A binder for this site on MKP1, a protein tyrosine phosphatase from Arabidopsis thaliana, faced a mixed chemical problem. Across helices, strands and loops, greasy side chains lay beside charged groups and exposed backbone, and any polar group stripped of water would need a new partner. The binder was an antibody Fv, and each mutant was compared with the template, the best design up to that point. All structures and binding outcomes here were predicted by a computer model, and none was measured.

Target sequence: ECSKVADHIYVGGDAVAKDKSILKNNGITHILNCVGFICPEYFKSDFCYRSLWLQDSPSEDITSILYDVFDYFEDVREQSGRIFVHCCQGVSRSTSLVIAYLMWREGQSFDDAFQYVKSARGIADPNMGFACQLLQCQKRVHA

Starting design: VH: EVQLVESGGGLVQPGRSLRLSCTASGFTFGDYAMDWVRQAPGKGLEWVAEIRSKAYYYATYYAESVKGRFTISRDDSKSIVYLQMNSLRTEDTALYYCTRERYFLKYFDYWGKGTTVTVSS VL: DIQMTQSPSSVSASVGDRVTITCRASQSIRHQLNWYQQKPGKAPKLLIYEASSLQSGVPSRFSGSGSGTDFTLTISSLQPEDFASYFCQQGYQTPWTFGGGTKVEME

Folding the sequences together gives this model.
């Protein structure tokens, strides 16, 4: 399922990533593939791809790439594009990046950003390590 | 204050090997992708190789002209990126630049002064 | 691979002239086009990223425009330090390819 979680950001799993018509119907122009070691760039001629290699593991460090992701989300927004962010099921990795973005861009606490994303995508559930990392970086991101 | 300093260039015969190094300072090296870009005498720029940061599992990419012969690597603890060049050819003769890449936006914001590689008999 | 075609290959101009350089991509690269300046004997220097965003420290006489396949770099009033070669580069997909360059030289 393809969920709109911000004005220009959509989240889903691999099933949506494989479906060109769903992506085009939502006006997607850019794709952030969080699982590049598993999922290929299915429609290279239709969308601009960027890939991350994130494991859904509490020990995976996501904070080191957050500002790169924020810059890219802002670049897509400034171009009036729409970015589809996905992992395998659109539960932990992709949603964690969007939660972090909302914390940074909107000044929301982790809890508020998580509830916002969860209201748009009910299966959103960052793993414990990602949640802890975002809580720990909250002051830095709001600074 | 960002600095990239290349070394290891020289004159070598075709078929031989050479290893270039680039020492980086003035930024958090481990957060950036690093590239080699070369320029043959009097010619334009040609991208050679990219190595991504740890967050991107050090993934590497190569221009077709060097694939299988060149290997890019990095040592984050020393802030060094390397280019191992094997089976060198005369067409590899160029000034080799070390560059810092903004990965998602894909531009090269800082360049070293370059190190010259000359491949001739 | 995305081919980048620059024109003209060279231009003769005088200080104060308006100079326009074009870059064409073999397929849409949206706004992911960068411009570099290279003075003789020096490393390239980033001027413009993402088609139109000016890098810090770059004079406002430089501007970029375009999207899709057709892009331009404009120098509104050429200064003596602007005689150099200029390169476009696409950041859309690997391999990262450059245009062939445009040499701006004194008439």
């Amino acid at each position: 399922e393809c969920s709109k979680v911000a004005d220009h950001i959509y989240v889903g799993g691999d099933a949506v990533a494989k479906d060109k018509s769903i992506l085009k119907n939502n006006g997607i122009t850019h794709i952030l593939n969080c699982v590049g070691f598993i999922c290929p760039e299915y429609f290279k001629s239709d969308f601009c791809y960027r890939s991350l290699w994130l494991q859904d593991s509490p020990s995976e460090d996501i904070t080191s790439i957050l500002y790169d992701v924020f810059d890219y989300f802002e670049d897509v927004r400034e171009q009036s594009g729409r970015i589809f962010v996905h992992c395998c099921q659109g539960v932990s990795r992709s949603t964690s990046l969007v939660i972090a973005y909302l914390m940074w861009r909107e000044g929301q606490s982790f809890d508020d950003a998580f509830q916002y994303v969860k209201s748009a995508r009910g299966i959103a559930d960052p793993n414990m390590g990602f949640a802890c990392q975002l809580l720990q970086c909250q002051k830095r991101v709001h600074a | 204050e960002v600095q990239l300093v290349e070394s290891g260039g020289g004159l070598v015969q075709p078929g031989r090997s050479l290893r270039l190094s680039c020492t980086a300072s003035g930024f958090t090296f481990g957060d950036y992708a690093m590239d080699w870009v070369r320029q043959a005498p009097g010619k334009g720029l040609e991208w050679v190789a990219e190595i991504r940061s740890k967050a991107y599992y050090y993934a590497t990419y190569y221009a077709e002209s060097v694939k299988g012969r060149f290997t890019i690597s990095r040592d984050d603890s020393k802030s060094i990126v390397y280019l191992q060049m094997n089976s060198l050819r005369t067409e590899d003769t160029a000034l080799y630049y070390c560059t810092r890449e903004r990965y998602f936006l894909k531009y090269f914001d800082y360049w070293g002064k370059g190190t010259t590689v000359t491949v001739s008999s | 691979d995305i081919q980048m075609t620059q024109s003209p290959s060279s231009v003769s101009a005088s200080v104060g002239d308006r100079v326009t350089i074009t870059c064409r991509a073999s397929q849409s690269i949206r706004h992911q086009l960068n411009w570099y300046q290279q003075k003789p004997g020096k490393a390239p220097k980033l001027l413009i990223y993402e088609a139109s965003s000016l890098q810090s420290g770059v004079p406002s006489r430089f501007s970029g425009s375009g999207s899709g396949t057709d892009f331009t770099l404009t120098i509104s009033s050429l200064q003596p330090e602007d005689f150099a070669s200029y390169f476009c580069q696409q950041g859309y997909q690997t391999p990262w390819t450059f245009g062939g360059g445009t040499k701006v030289e004194m008439e």

The prefixes H: and L: mark the binder's heavy and light chains, and residues without a prefix belong to the target. Numbering is sequential along each chain, not by an antibody scheme.

The first mutant, H:Y57H, was classified as affinity-enhancing in the prediction. In CDR-H2, the tyrosine had rested against W53 and hydrogen-bonded to E60. Histidine kept both contacts and added a hydrogen bond to the W53 backbone, perhaps because its compact ring offered two polar nitrogens. Elsewhere, H:L105 met Y72, L:Q32 bonded to the target's H30, and L:Q93 reached the K44 backbone. This mutant became the template.

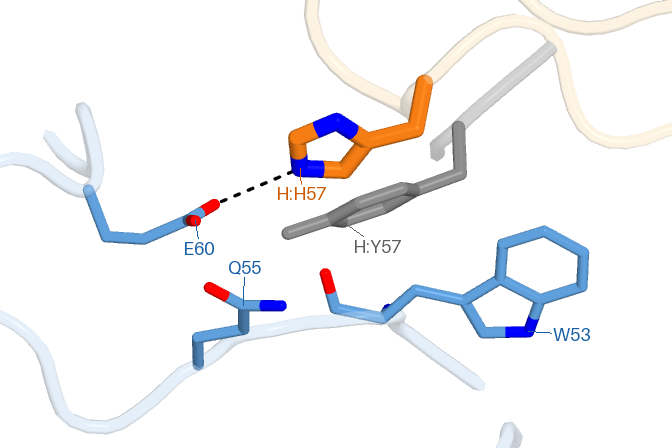
H:Y57H beside W53, Q55 and E60, with the old side chain in gray, the new one in orange and target residues in blue. Only one of the repeated predictions is pictured each time, with dashes for its possible hydrogen bonds; a bond that most other predictions lack is treated as absent in the text.

With L:R30K, the modelled complex seemed much more loosely bound. The CDR-L1 arginine had lain against T29, whereas the lysine mutant could not be placed reliably on the target. Since both residues are positive, the arginine's reach or its flat guanidinium group probably mattered beyond charge alone. The template kept arginine.

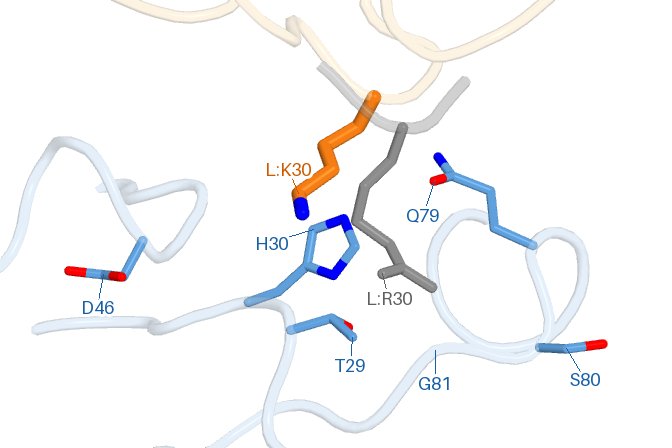
L:R30K with T29, H30, D46 and Q79 of the target.

H:H57K was likely a large setback for predicted binding and was dropped. Histidine's contacts with W53 and E60 gave way to an uncertain binding arrangement. Lysine might look like a natural partner for E60, but a flexible chain was presumably a poor substitute for a ring against W53.

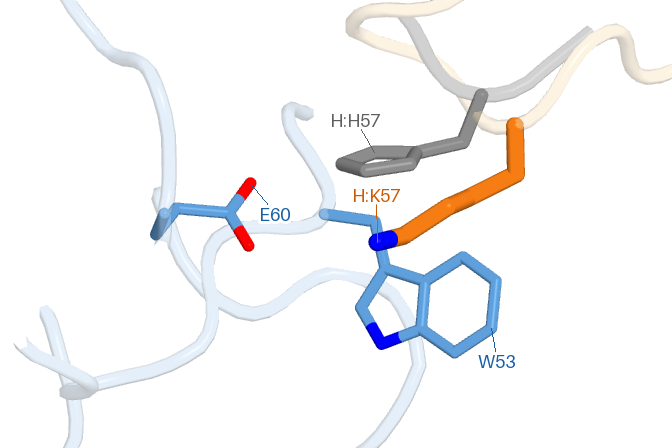
H:H57K with W53 and E60.

Predicted affinity for the H:Y56H variant went down sharply. In the template, this CDR-H2 tyrosine leaned on the target's L52 and I65 while hydrogen-bonding to D68. The mutant yielded no trustworthy structure, and tyrosine stayed. Histidine had helped one position along, but here it may have been too short to serve both the greasy patch and the acid.

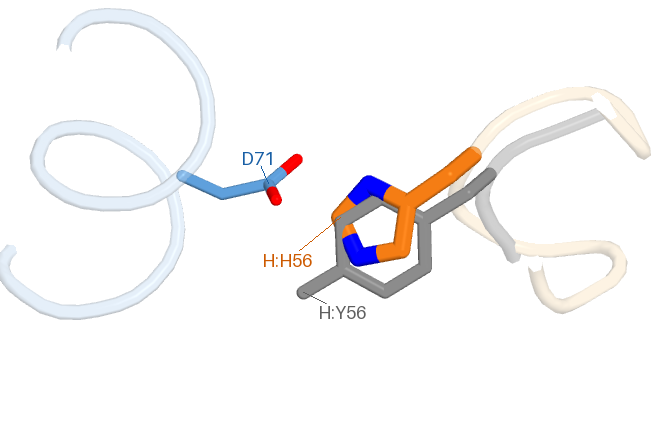
H:Y56H near D71, with the old binder laid onto the new pose.

For H:Y56Q, the computed verdict was a heavy loss, again without a settled pose, and the template stood. Glutamine can form hydrogen bonds but has no aromatic face to lay against L52 and I65. Together, the two substitutions suggested that this position used both tyrosine's ring and its hydroxyl.

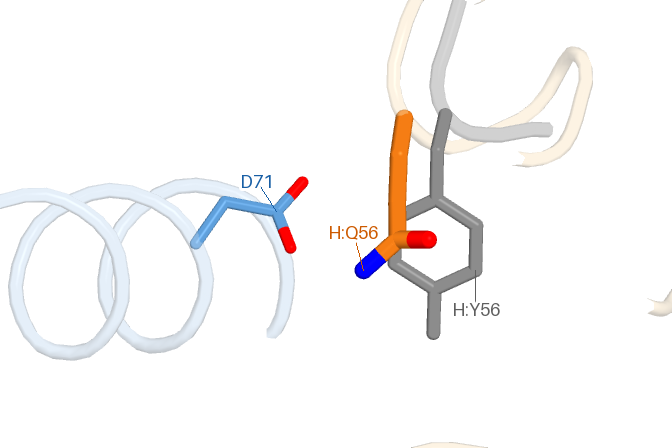
H:Y56Q near D71, with the old binder superimposed on the new pose.

The mutant L:H31N/L:Q93N was classed as strongly affinity-enhancing by the model. In CDR-L1, L:N31 only grazed Q79, where histidine had packed. In CDR-L3, glutamine had bonded to the K44 backbone, while the shorter L:N93 lay against K44 and bonded to the backbones of K44, F47 and Y49. L:Q27 also reached the S45 backbone and L:R30 met the target's H30, although H:R102 lost its salt bridge to D71 and H:L105 left Y72 and D75. An amide well matched to exposed backbone was a plausible explanation, but neither edit was tested alone. Both entered the template.

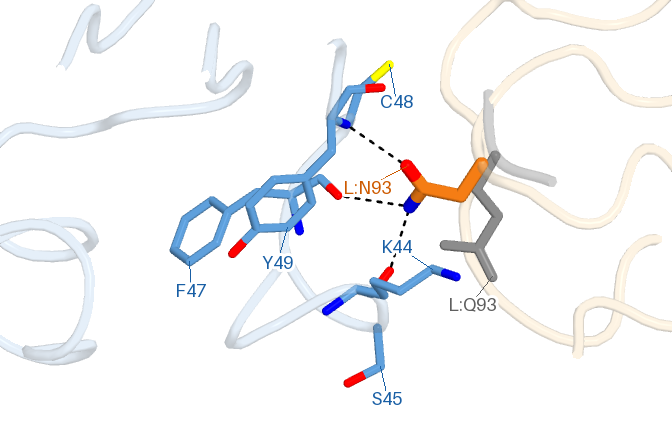
L:Q93N among K44, S45, F47, C48 and Y49.

With L:N31E, the predicted complex seemed far more loosely bound, and its geometry became uncertain. The asparagine had hardly touched Q79, so its contacts did not explain the result. The added negative charge may have been unwelcome at a site with several acids. Asparagine was retained.

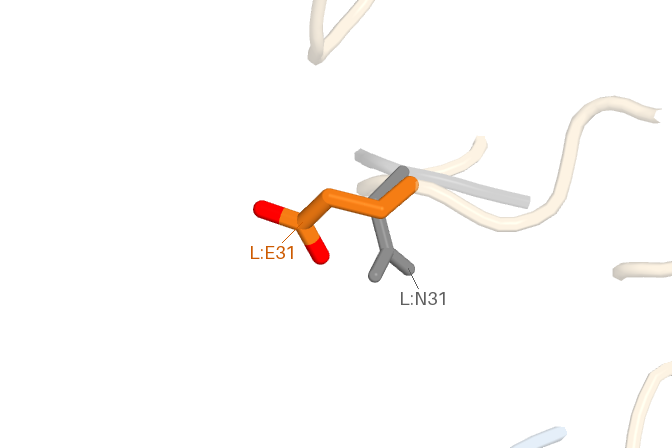
L:N31E with the old binder laid onto the new pose and no target residue close enough to draw.

L:R30A was likely a major setback, according to the model. By now the arginine rested on the target's T29 and H30 and hydrogen-bonded to both the side chain and backbone of Q79. Alanine's methyl group could offer neither that reach nor those bonds, which may be why no dependable pose emerged. The edit was discarded.

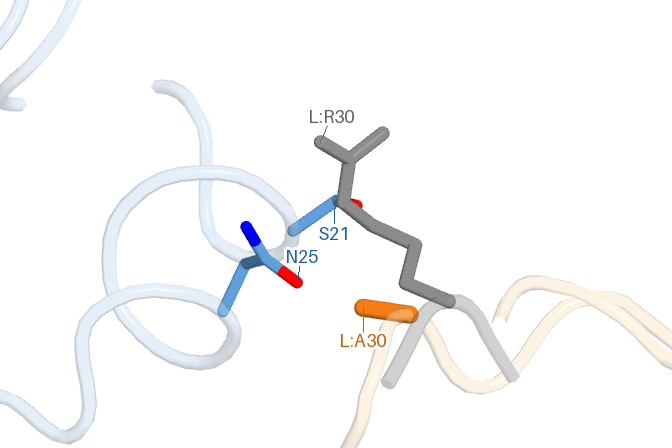
L:R30A near S21 and N25, with the old binder overlaid on the new pose.

Predicted affinity for the H:H57F variant fell steeply, leaving the template unchanged. Phenylalanine kept a ring for W53 but had no polar group for E60, and the model could not settle the complex. Given that tyrosine was tolerated and lysine was not, the position seemed to need a ring and hydrogen bonding together.

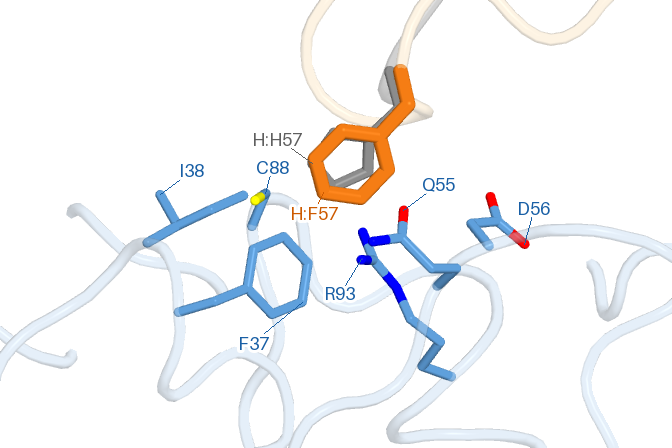
H:H57F near F37, I38, Q55 and D56, with the old binder laid onto the new pose.

The verdict on L:N93Y was a large predicted loss. Asparagine's bonds to the K44, F47 and Y49 backbones were replaced by no reliable interface. Tyrosine was probably too bulky, and it lacked the amide that asparagine and glutamine shared. L:N93 stayed.

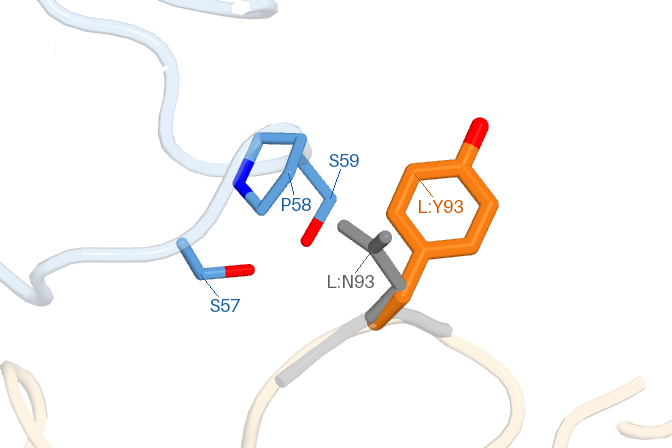
L:N93Y near S57, P58 and S59, with the old binder superimposed on the new pose.

The mutant H:L105I/H:K106I/L:E50K was classified as enhancing predicted affinity. In CDR-L2, glutamate had held a negative charge near D75, and lysine turned that pairing into a salt bridge. In CDR-H3, H:I105 settled against D75, where leucine had no steady contact. H:I106 only brushed R50, on which the lysine had rested, while H:Y103 gained packing there. The charge reversal made the clearest chemical sense, though its share could not be separated. All three edits were carried forward.

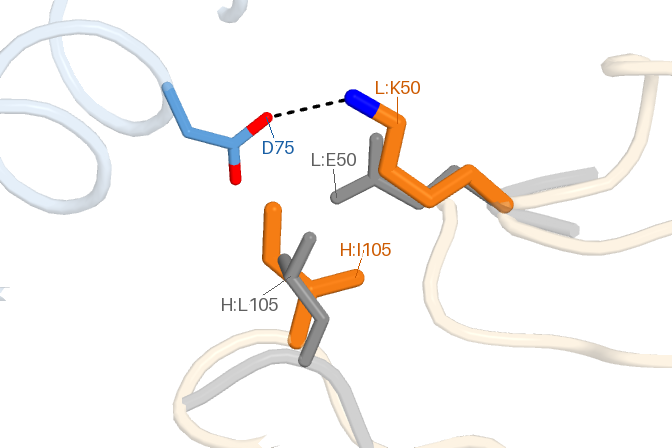
H:L105I and L:E50K with D75.

With H:H57I/H:F104Q/L:P95D, the modelled complex seemed much more loosely bound and had no well-defined arrangement. H:F104 had nestled among the target's L32, R50, L52, D68, V69 and Y72, a largely nonpolar setting that probably suited glutamine poorly. However, isoleucine also removed the polar ring serving W53 and E60, and aspartate replaced a CDR-L3 proline that skimmed K44. No single edit could be blamed, and none was kept.

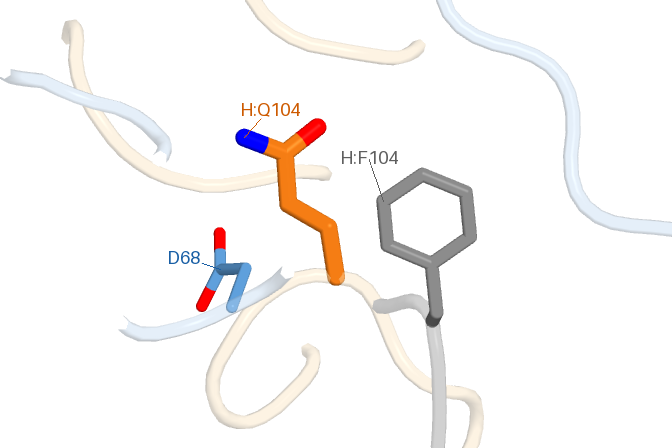
H:F104Q near D68, with the old binder overlaid on the new pose.

H:F104Y/H:I105L/L:K50E was likely a severe setback for computed binding. It gave no credible pose and was set aside. The edits added a hydroxyl to the enclosed phenylalanine ring, replaced the isoleucine touching D75, and swapped the salt-bridging lysine for an acid. Earlier templates had tolerated that leucine and glutamate, which cast suspicion on the hydroxyl without isolating it.

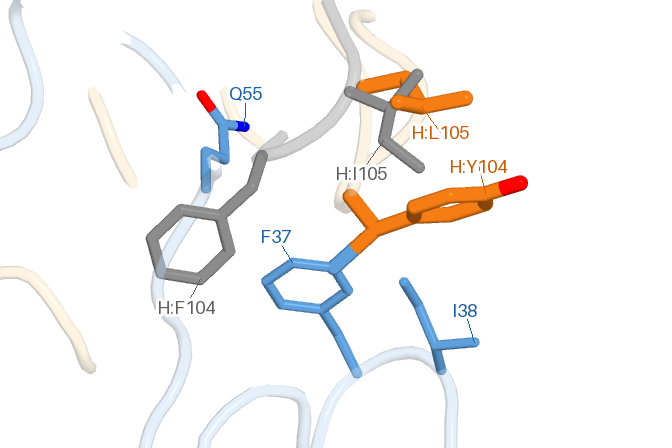
H:F104Y and H:I105L near F37, I38 and Q55, with the old binder laid onto the new pose.

Predicted affinity for the H:A55I/L:K50V/L:W96M variant went down, and the template held. In CDR-H2, isoleucine pressed against S64 and I65, which alanine had scarcely reached. Valine gave up the D75 salt bridge, and methionine in CDR-L3 lost tryptophan's faint contact with R50. Elsewhere, H:Y61 bonded to W53, H:I105 met Y72 and L:N31 met Q79, but H:F104 slipped off the target's L52. The new contacts apparently did not repay those losses, though the edits' separate effects were unknown.

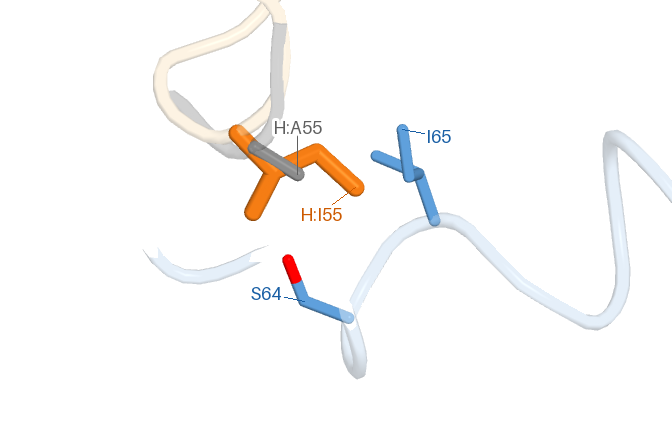
H:A55I with S64 and I65.

The best design overall carried H:Y57H/H:L105I/H:K106I/L:H31N/L:E50K/L:Q93N. It ranked far above the start in predicted binding, with a confidently modelled interface.

Final design: VH: EVQLVESGGGLVQPGRSLRLSCTASGFTFGDYAMDWVRQAPGKGLEWVAEIRSKAYHYATYYAESVKGRFTISRDDSKSIVYLQMNSLRTEDTALYYCTRERYFIIYFDYWGKGTTVTVSS VL: DIQMTQSPSSVSASVGDRVTITCRASQSIRNQLNWYQQKPGKAPKLLIYKASSLQSGVPSRFSGSGSGTDFTLTISSLQPEDFASYFCQQGYNTPWTFGGGTKVEME

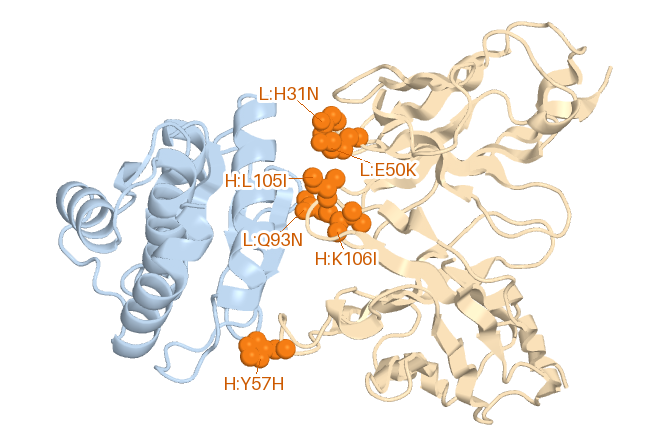
The whole final complex, with the target in pale blue, the binder in pale orange and side chains that differ from the start as orange spheres.

For this target, the predictions favored an aromatic core surrounded by closely fitted polar groups. The core comprised phenylalanine at H:104 against the target's L32, L52, V69 and Y72, tyrosine at H:56 spanning L52, I65 and D68, and a hydrogen-bonding ring at H:57, preferably histidine, for W53 and E60. Around it, they favored arginine at L:30 for T29, H30 and Q79. On the evidence of combined edits, they also favored a short amide at L:93 for the backbone of K44, F47 and Y49, and a positive charge at L:50 opposite D75. They disfavored acid at L:31 and probably L:50, a bulky ring at L:93, and swaps that preserved only part of a side chain's chemistry, such as its charge without its shape or its ring without its hydrogen bonds.